# A minibinder against a bacterial FMN-binding protein

The starting design was a 64-residue minibinder, modelled with its first helix and a later loop lying against a bacterial pyridoxamine 5'-phosphate oxidase-related FMN-binding protein.

Target: MLNEKLLEILSHEVDSAVTIVSEGENGPHLVNTWNSYIQVVEENKLLIPAAGFIKTEKNLLKNNKLRLSICNRNVDGYRGQGTGVIVEGTGEIIKSGEYFDFMKEKFDWARAILVVNIDVAKQTF

Starting binder: MRRVPVRLNGEEKEKTFDELNELLEAAADGKAKEYGLSKDDVLSIIAVYERNGVQFDDPEMLLQ

A model of the two together, with the target as the first chain:
């Protein structure tokens, strides 16, 4: 599934922060990345390089559900400048394979790659 | 495969990010001591990422 607004946000020249939420034992756990780090593949996956994300990785082994908030103030939304997309899906941390090698060429610092399988991508503003 | 300076066990060394990631994986597995890494060493490794413009989020479990 391909969300055109999501692609517009991720391809914009002005970078923005992304929040990633996993399910921890004591409630949601939040970490950050950047729009500019995210690569879209196979029309339904996000590849995200990780340096840290240590607890996120452990959370995903127990419950692989996650949500992302992806925004850009300089992309048009429903009622003016600024828009955002909520992504819901599942996440998997990988440390080898074709996707890892692809991302490692772009981000030589990556310890691991978070693969997000998108179930829902919904523009909220 | 660029090399970056890092201070480990009181000594300046040069490592690739692949080498640093291996040490971080050991720390994440609870094997920091087995690899001769103090908490200060782990902090030094994290700082390398930040000095190179990489935000190192979610590090807390490495320091336990």
């Amino acid at each position: 599934m391909l969300n055109e607004k999501l692609l517009e946000i991720l391809s914009h020249e002005v970078d923005s922060a992304v929040t990633i939420v996993s399910e921890g034992e004591n409630g949601p756990h939040l970490v950050n990345t950047w729009n500019s780090y995210i690569q879209v593949v196979e029309e339904n996956k996000l590849l995200i390089p990780a340096a840290g994300f240590i607890k996120t990785e452990k959370n995903l082994l127990k419950n692989n559900k996650l949500r992302l908030s992806i925004c850009n103030r300089n992309v048009d939304g429903y009622r003016g400048q600024g828009t955002g997309v909520i992504v819901e899906g599942t996440g998997e941390i990988i440390k080898s394979g074709e996707y890892f090698d692809f991302m490692k060429e772009k981000f030589d610092w990556a310890r691991a790659i978070l693969v997000v399988n998108i179930d829902v991508a919904k523009q909220t503003f | 495969m660029r090399r970056v300076p890092v201070r480990l066990n009181g000594e300046e060394k040069e490592k690739t990010f692949d080498e640093l990631n291996e040490l971080l994986e050991a720390a994440a597995d609870g094997k920091a001591k087995e690899y001769g890494l103090s908490k200060d060493d782990v902090l030094s490794i994290i700082a390398v990422y930040e000095r190179n413009g990489v935000q190192f989020d979610d590090p807390e479990m490495l320091l336990q």

On the binder's first helix, F17 rested against target D108 and W109, N21 hydrogen-bonded to the target backbone, and D18 and E25 formed salt bridges, the former with target K104 and the latter with K95 and R111. Binder Y49 and V54 also leaned on W109. In the binder's loop, F56 lay against target A51 and G52, while D57 and D58 made hydrogen bonds around target H29, N32 and F53 to T56. Binder M61 and L62 covered part of the adjoining target helix.

All structures and effects here were computed, by comparing predicted interfaces, and none was measured. Each trial made one replacement in the reference, the best design up to that point.

## The third helix and the loop beyond it

In trial 1, with R51S introduced, the predicted affinity for the target rose. Neither arginine nor serine at this third-helix position touched the target consistently, so the effect was presumably indirect. Binder D57 gained packing and a hydrogen bond with target H29, and binder R2 settled against target D108, while N21, E25 and F56 each gave up a contact. Removing a long, charged side chain may have let the neighbouring loop sit differently. R51S was carried forward in the new reference.

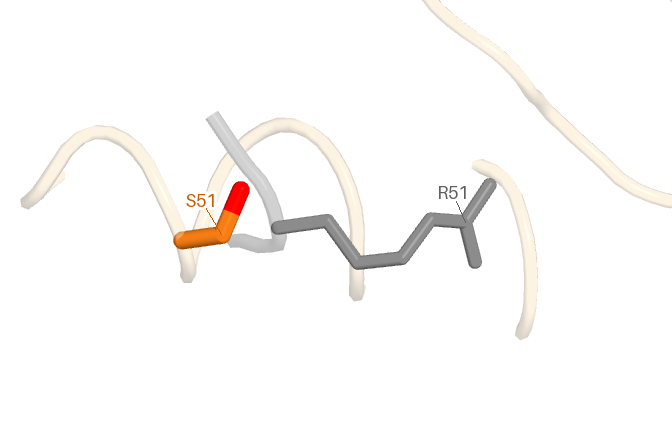
R51S, with the old side chain in gray and the new in orange; target residues, blue in the close-ups, are too distant to be drawn here. These views use one predicted model apiece and draw its polar contacts as dashes; only those that persist from model to model count as bonds in the text.

Under G53W, in trial 2, the modelled interface became much weaker. The backbone of this loop glycine had hydrogen-bonded to target W34; with tryptophan, the bond went to target Y37 instead, and binder D57 lost its contacts with target H29 and its backbone bond to G52. Glycine can adopt backbone angles that other residues resist, and the loop may have depended on that freedom.

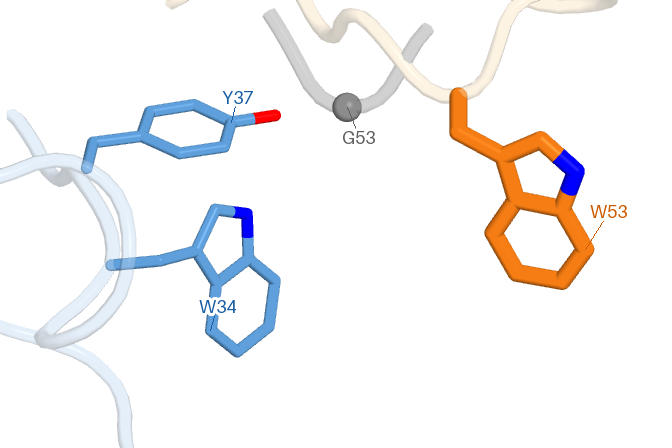
G53W beside target W34 and Y37.

Judged against the reference, E50Q in trial 3 greatly diminished predicted binding. The replacement removed a negative charge from the third helix with little change in size. Neither side chain made a lasting contact with the target, and although binder D57 again let go of target H29 and G52, the contacts did not explain so large a loss.

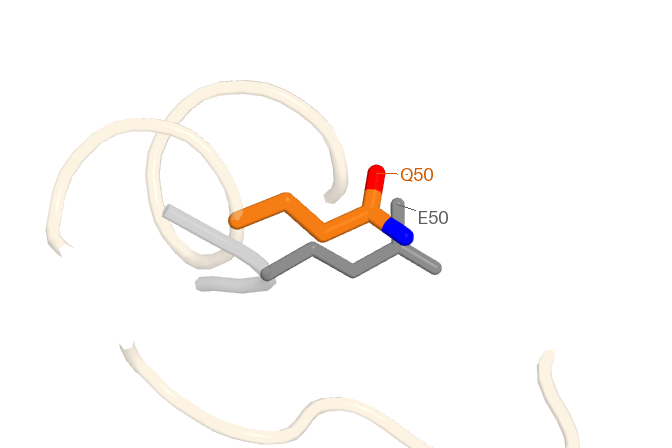
E50Q, with no target residue near enough to draw.

The short version for trial 4, Q55Y, was that worse binding was predicted. The loop glutamine had packed against target V31 and hydrogen-bonded to the backbone of N32. Tyrosine kept neither interaction and found no stable substitute, suggesting that its large, rigid ring did not fit there.

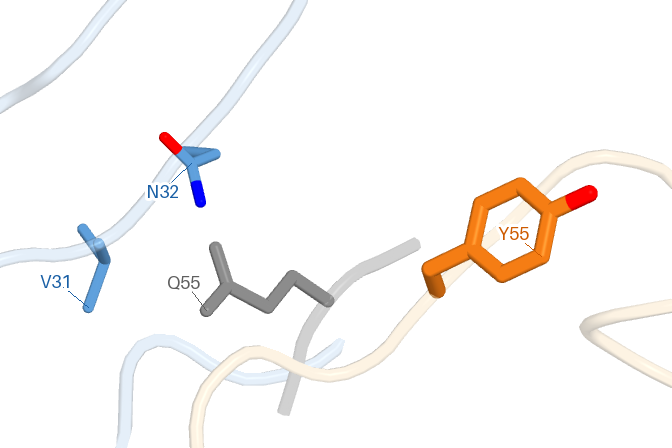
Q55Y near target V31 and N32.

## The first helix and the interface loop

Relative to the reference, F17H in trial 5 was expected to bind far worse. Histidine still lay against target D108 and W109, as phenylalanine had, though binder R2 lost its packing with D108 and binder E25 its packing with target R111. A smaller, more polar ring probably made a poorer cover for the tryptophan.

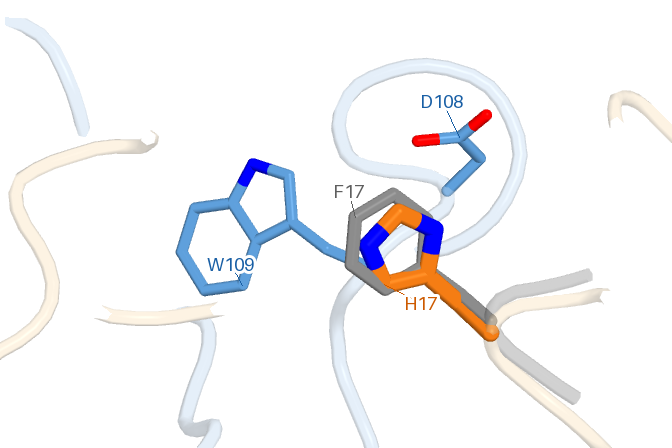
F17H against target D108 and W109.

Trial 6, E25Y, amounted to a large predicted setback. Glutamate had formed salt bridges with both target K95 and R111. Tyrosine still packed against R111 and hydrogen-bonded to its side chain and backbone, but it no longer engaged K95. Neutral hydrogen bonds apparently could not substitute for a negative charge between two basic residues.

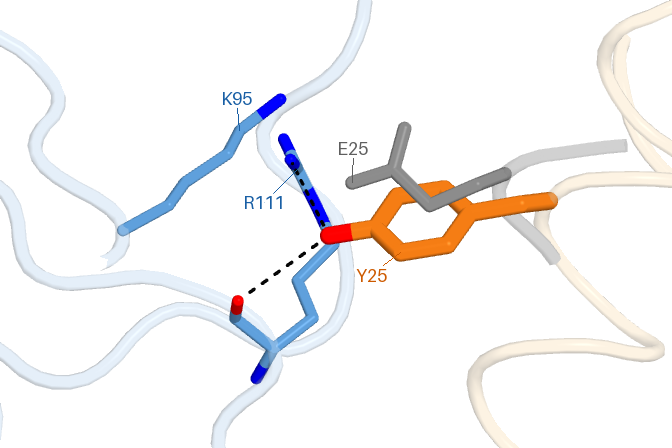
E25Y with target K95 and R111.

With F17I introduced in trial 7, the computed affinity fell sharply. Isoleucine reached target W109 but not D108, and binder R2 also stopped packing against D108. The replacement was still hydrophobic, so the likely problem was shape: a short, branched side chain could not span the surface that the flat ring had covered.

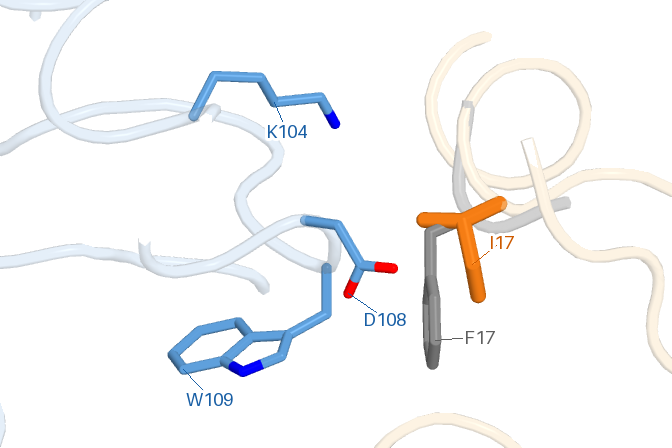
F17I near target K104, D108 and W109.

Under F17R, in trial 8, the interface was predicted to become far weaker. No reliable bound arrangement emerged, leaving no new contacts to interpret. Arginine might have seemed a natural partner for target D108, but a flexible, charged side chain was presumably a poor exchange for the ring against W109.

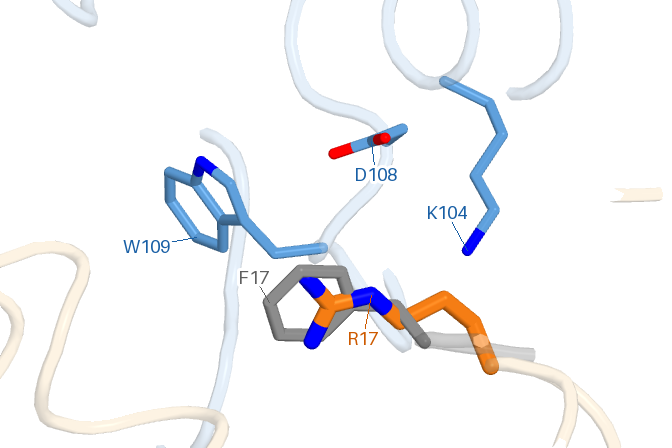
F17R with target K104, D108 and W109.

Judged against the reference, Q55R in trial 9 gave greatly diminished binding in the prediction. Like tyrosine, arginine lost the glutamine's contacts with target V31 and N32 and established none of its own. Two chemically different large side chains had now fared poorly, which pointed to limited room at this loop position.

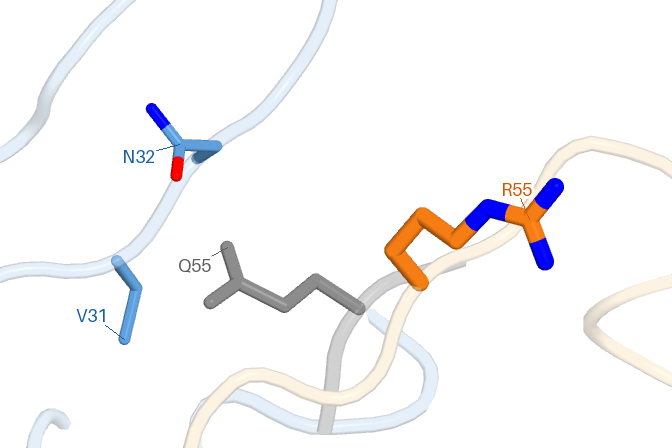
Q55R near target V31 and N32.

The short version for trial 10, E25I, was a predicted drop in binding. Isoleucine preserved the packing against target R111 but could form neither salt bridge. It cost less than tyrosine had, yet both results suggested that the charge mattered beyond simply filling the space.

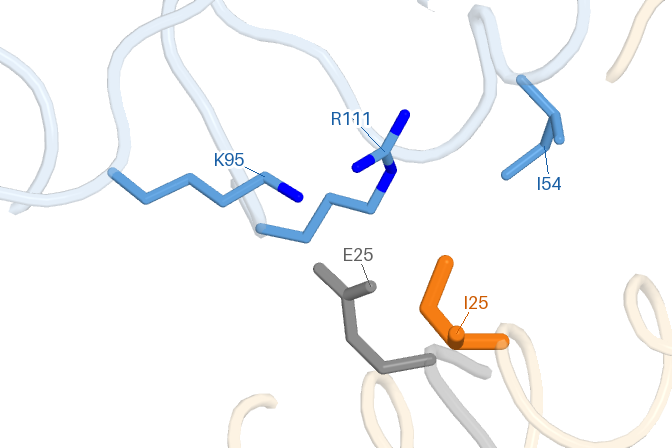
E25I among target I54, K95 and R111.

## Side chains around target I54 and W109

Relative to the reference, A28F in trial 11 was predicted to bind much worse. Alanine and phenylalanine at this first-helix position both touched target I54. With the ring present, however, binder M61 lost its contact with I54, and binder D57 lost contacts with target G52 and K55. The extra bulk probably crowded a junction that a methyl group already filled.

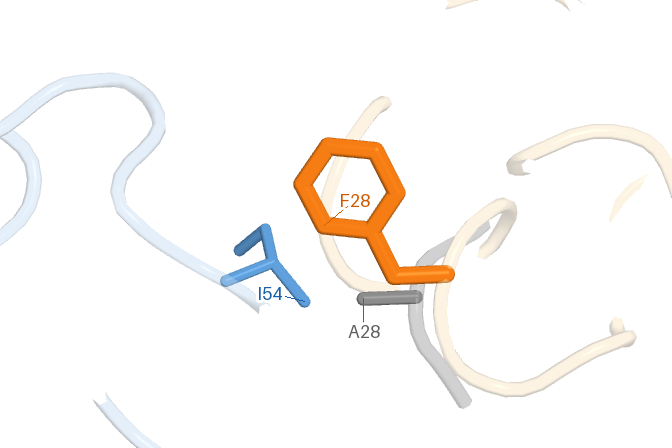
A28F against target I54.

Trial 12, F17L, came out as a major setback in the model. Leucine kept contact with both target D108 and W109, while binder D57 lost its contacts with target G52 and K55. Touching the same residues was evidently not enough. Taken with histidine, isoleucine and arginine, the result suggested that this site preferred a side chain that was broad, flat and nonpolar all at once.

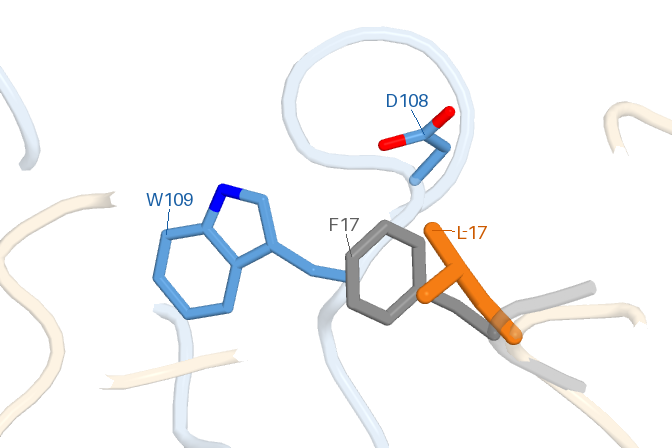
F17L against target D108 and W109.

With M61F introduced in trial 13, predicted affinity dropped steeply. Methionine, on the binder's fourth helix, had lain across target I54, K55 and K58. Phenylalanine kept I54 and K58 but missed K55. A flexible chain can follow the hydrocarbon stems of lysines, and the rigid ring probably conformed less well.

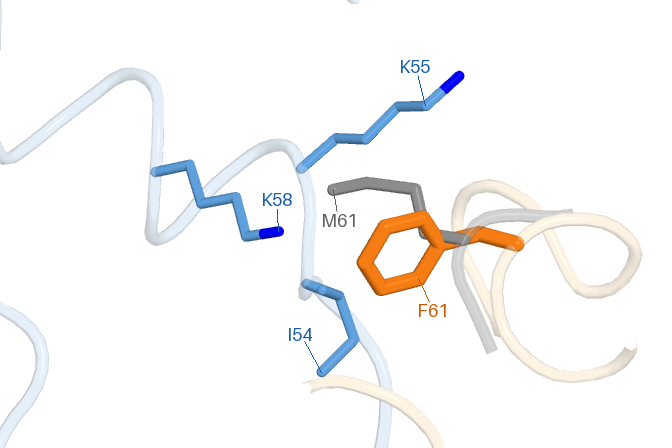
M61F beside target I54, K55 and K58.

## The interface loop and the second helix

Under Q55A, in trial 14, the modelled interface became stronger. Alanine gave up the glutamine's contacts with target V31 and N32, but packed against target Y37 and hydrogen-bonded to it through the backbone. A small side chain may have let the loop nestle against Y37, consistent with the poor showing of tyrosine and arginine.

Binder N21, E25 and F56 also recovered the contacts they had lost in trial 1, while those gained then by R2 and D57 disappeared. The D57 contacts with target H29 were therefore unlikely, on their own, to explain the earlier outcomes. Q55A joined R51S in the reference.

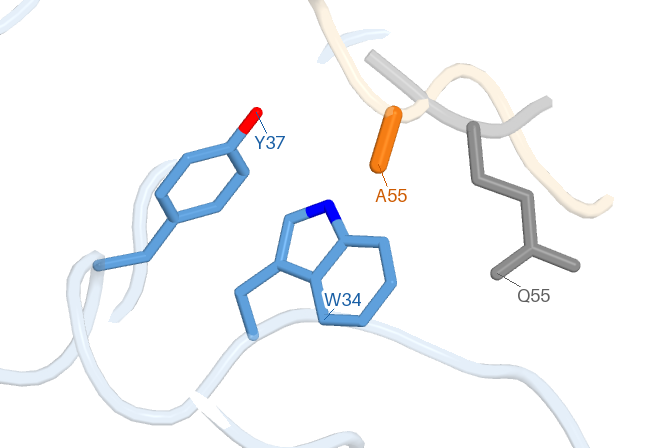
Q55A near target W34 and Y37, with the old binder superposed on the new pose.

Judged against this reference, F56E in trial 15 markedly diminished the expected binding. Phenylalanine had rested on target A51 and G52. Glutamate left A51, kept G52, and added packing and a hydrogen bond to the backbone at target F53. The whole binder shifted, parting its Y49 from target W109 and its A55 from target Y37. The ring had probably helped seat the loop in a way that a carboxylate could not.

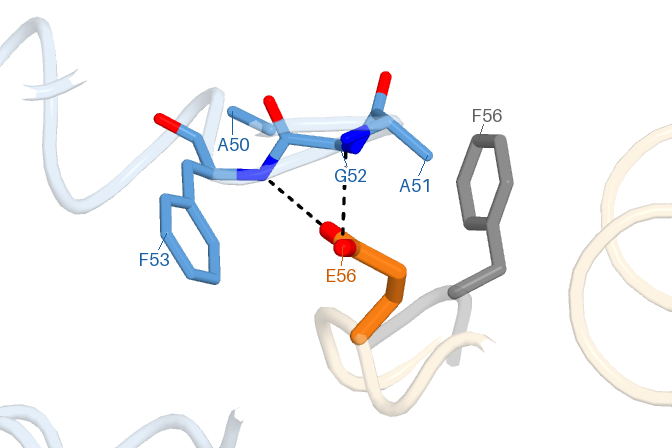
F56E beside target A50, A51, G52 and F53.

The short version for trial 16, E34D, was essentially no predicted change. The replacement shortened a second-helix side chain while preserving its charge, and neither version maintained contact with the target. It was not carried forward.

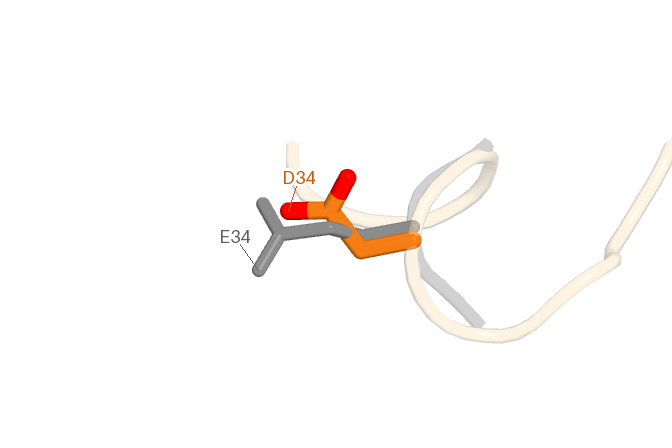
E34D, with no target residue close enough to show.

## The interface as a whole

The best design carried R51S and Q55A. It had a confidently modelled interface and was predicted to bind better than the starting design.

Final binder: MRRVPVRLNGEEKEKTFDELNELLEAAADGKAKEYGLSKDDVLSIIAVYESNGVAFDDPEMLLQ

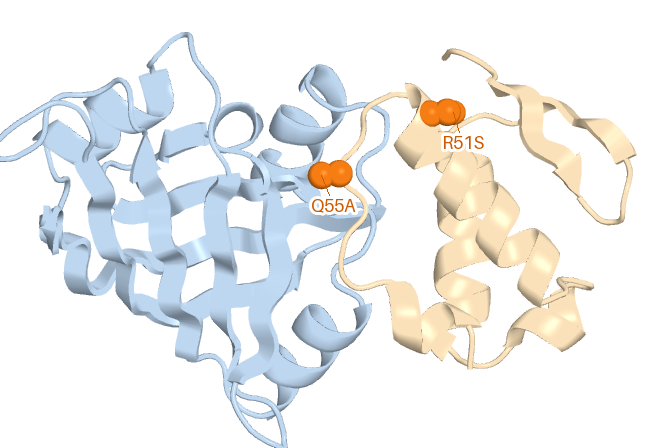
The final complex, with the target in pale blue, the binder in pale orange and the side chains that differ from the start as orange spheres.

The predictions favored phenylalanine at binder position 17 against target D108 and W109, and glutamate at 25 between target K95 and R111. They also favored keeping F56 over target A51 and G52, and flexible M61 along target K55 and K58. Binder D57 and D58 supplied a dense hydrogen-bond network, though neither was varied.

Small residues were preferred at binder positions 28, 53 and 55: alanine beside target I54, glycine in the loop, and alanine against target Y37. Away from direct contact, the predictions favored serine over arginine at 51 and glutamate over glutamine at 50, for reasons that remained unclear. The changes to avoid were added bulk at the small positions, a rigid ring at 61, removal of the charge at 25, and exchange of either phenylalanine, F17 or F56, for the alternatives tried.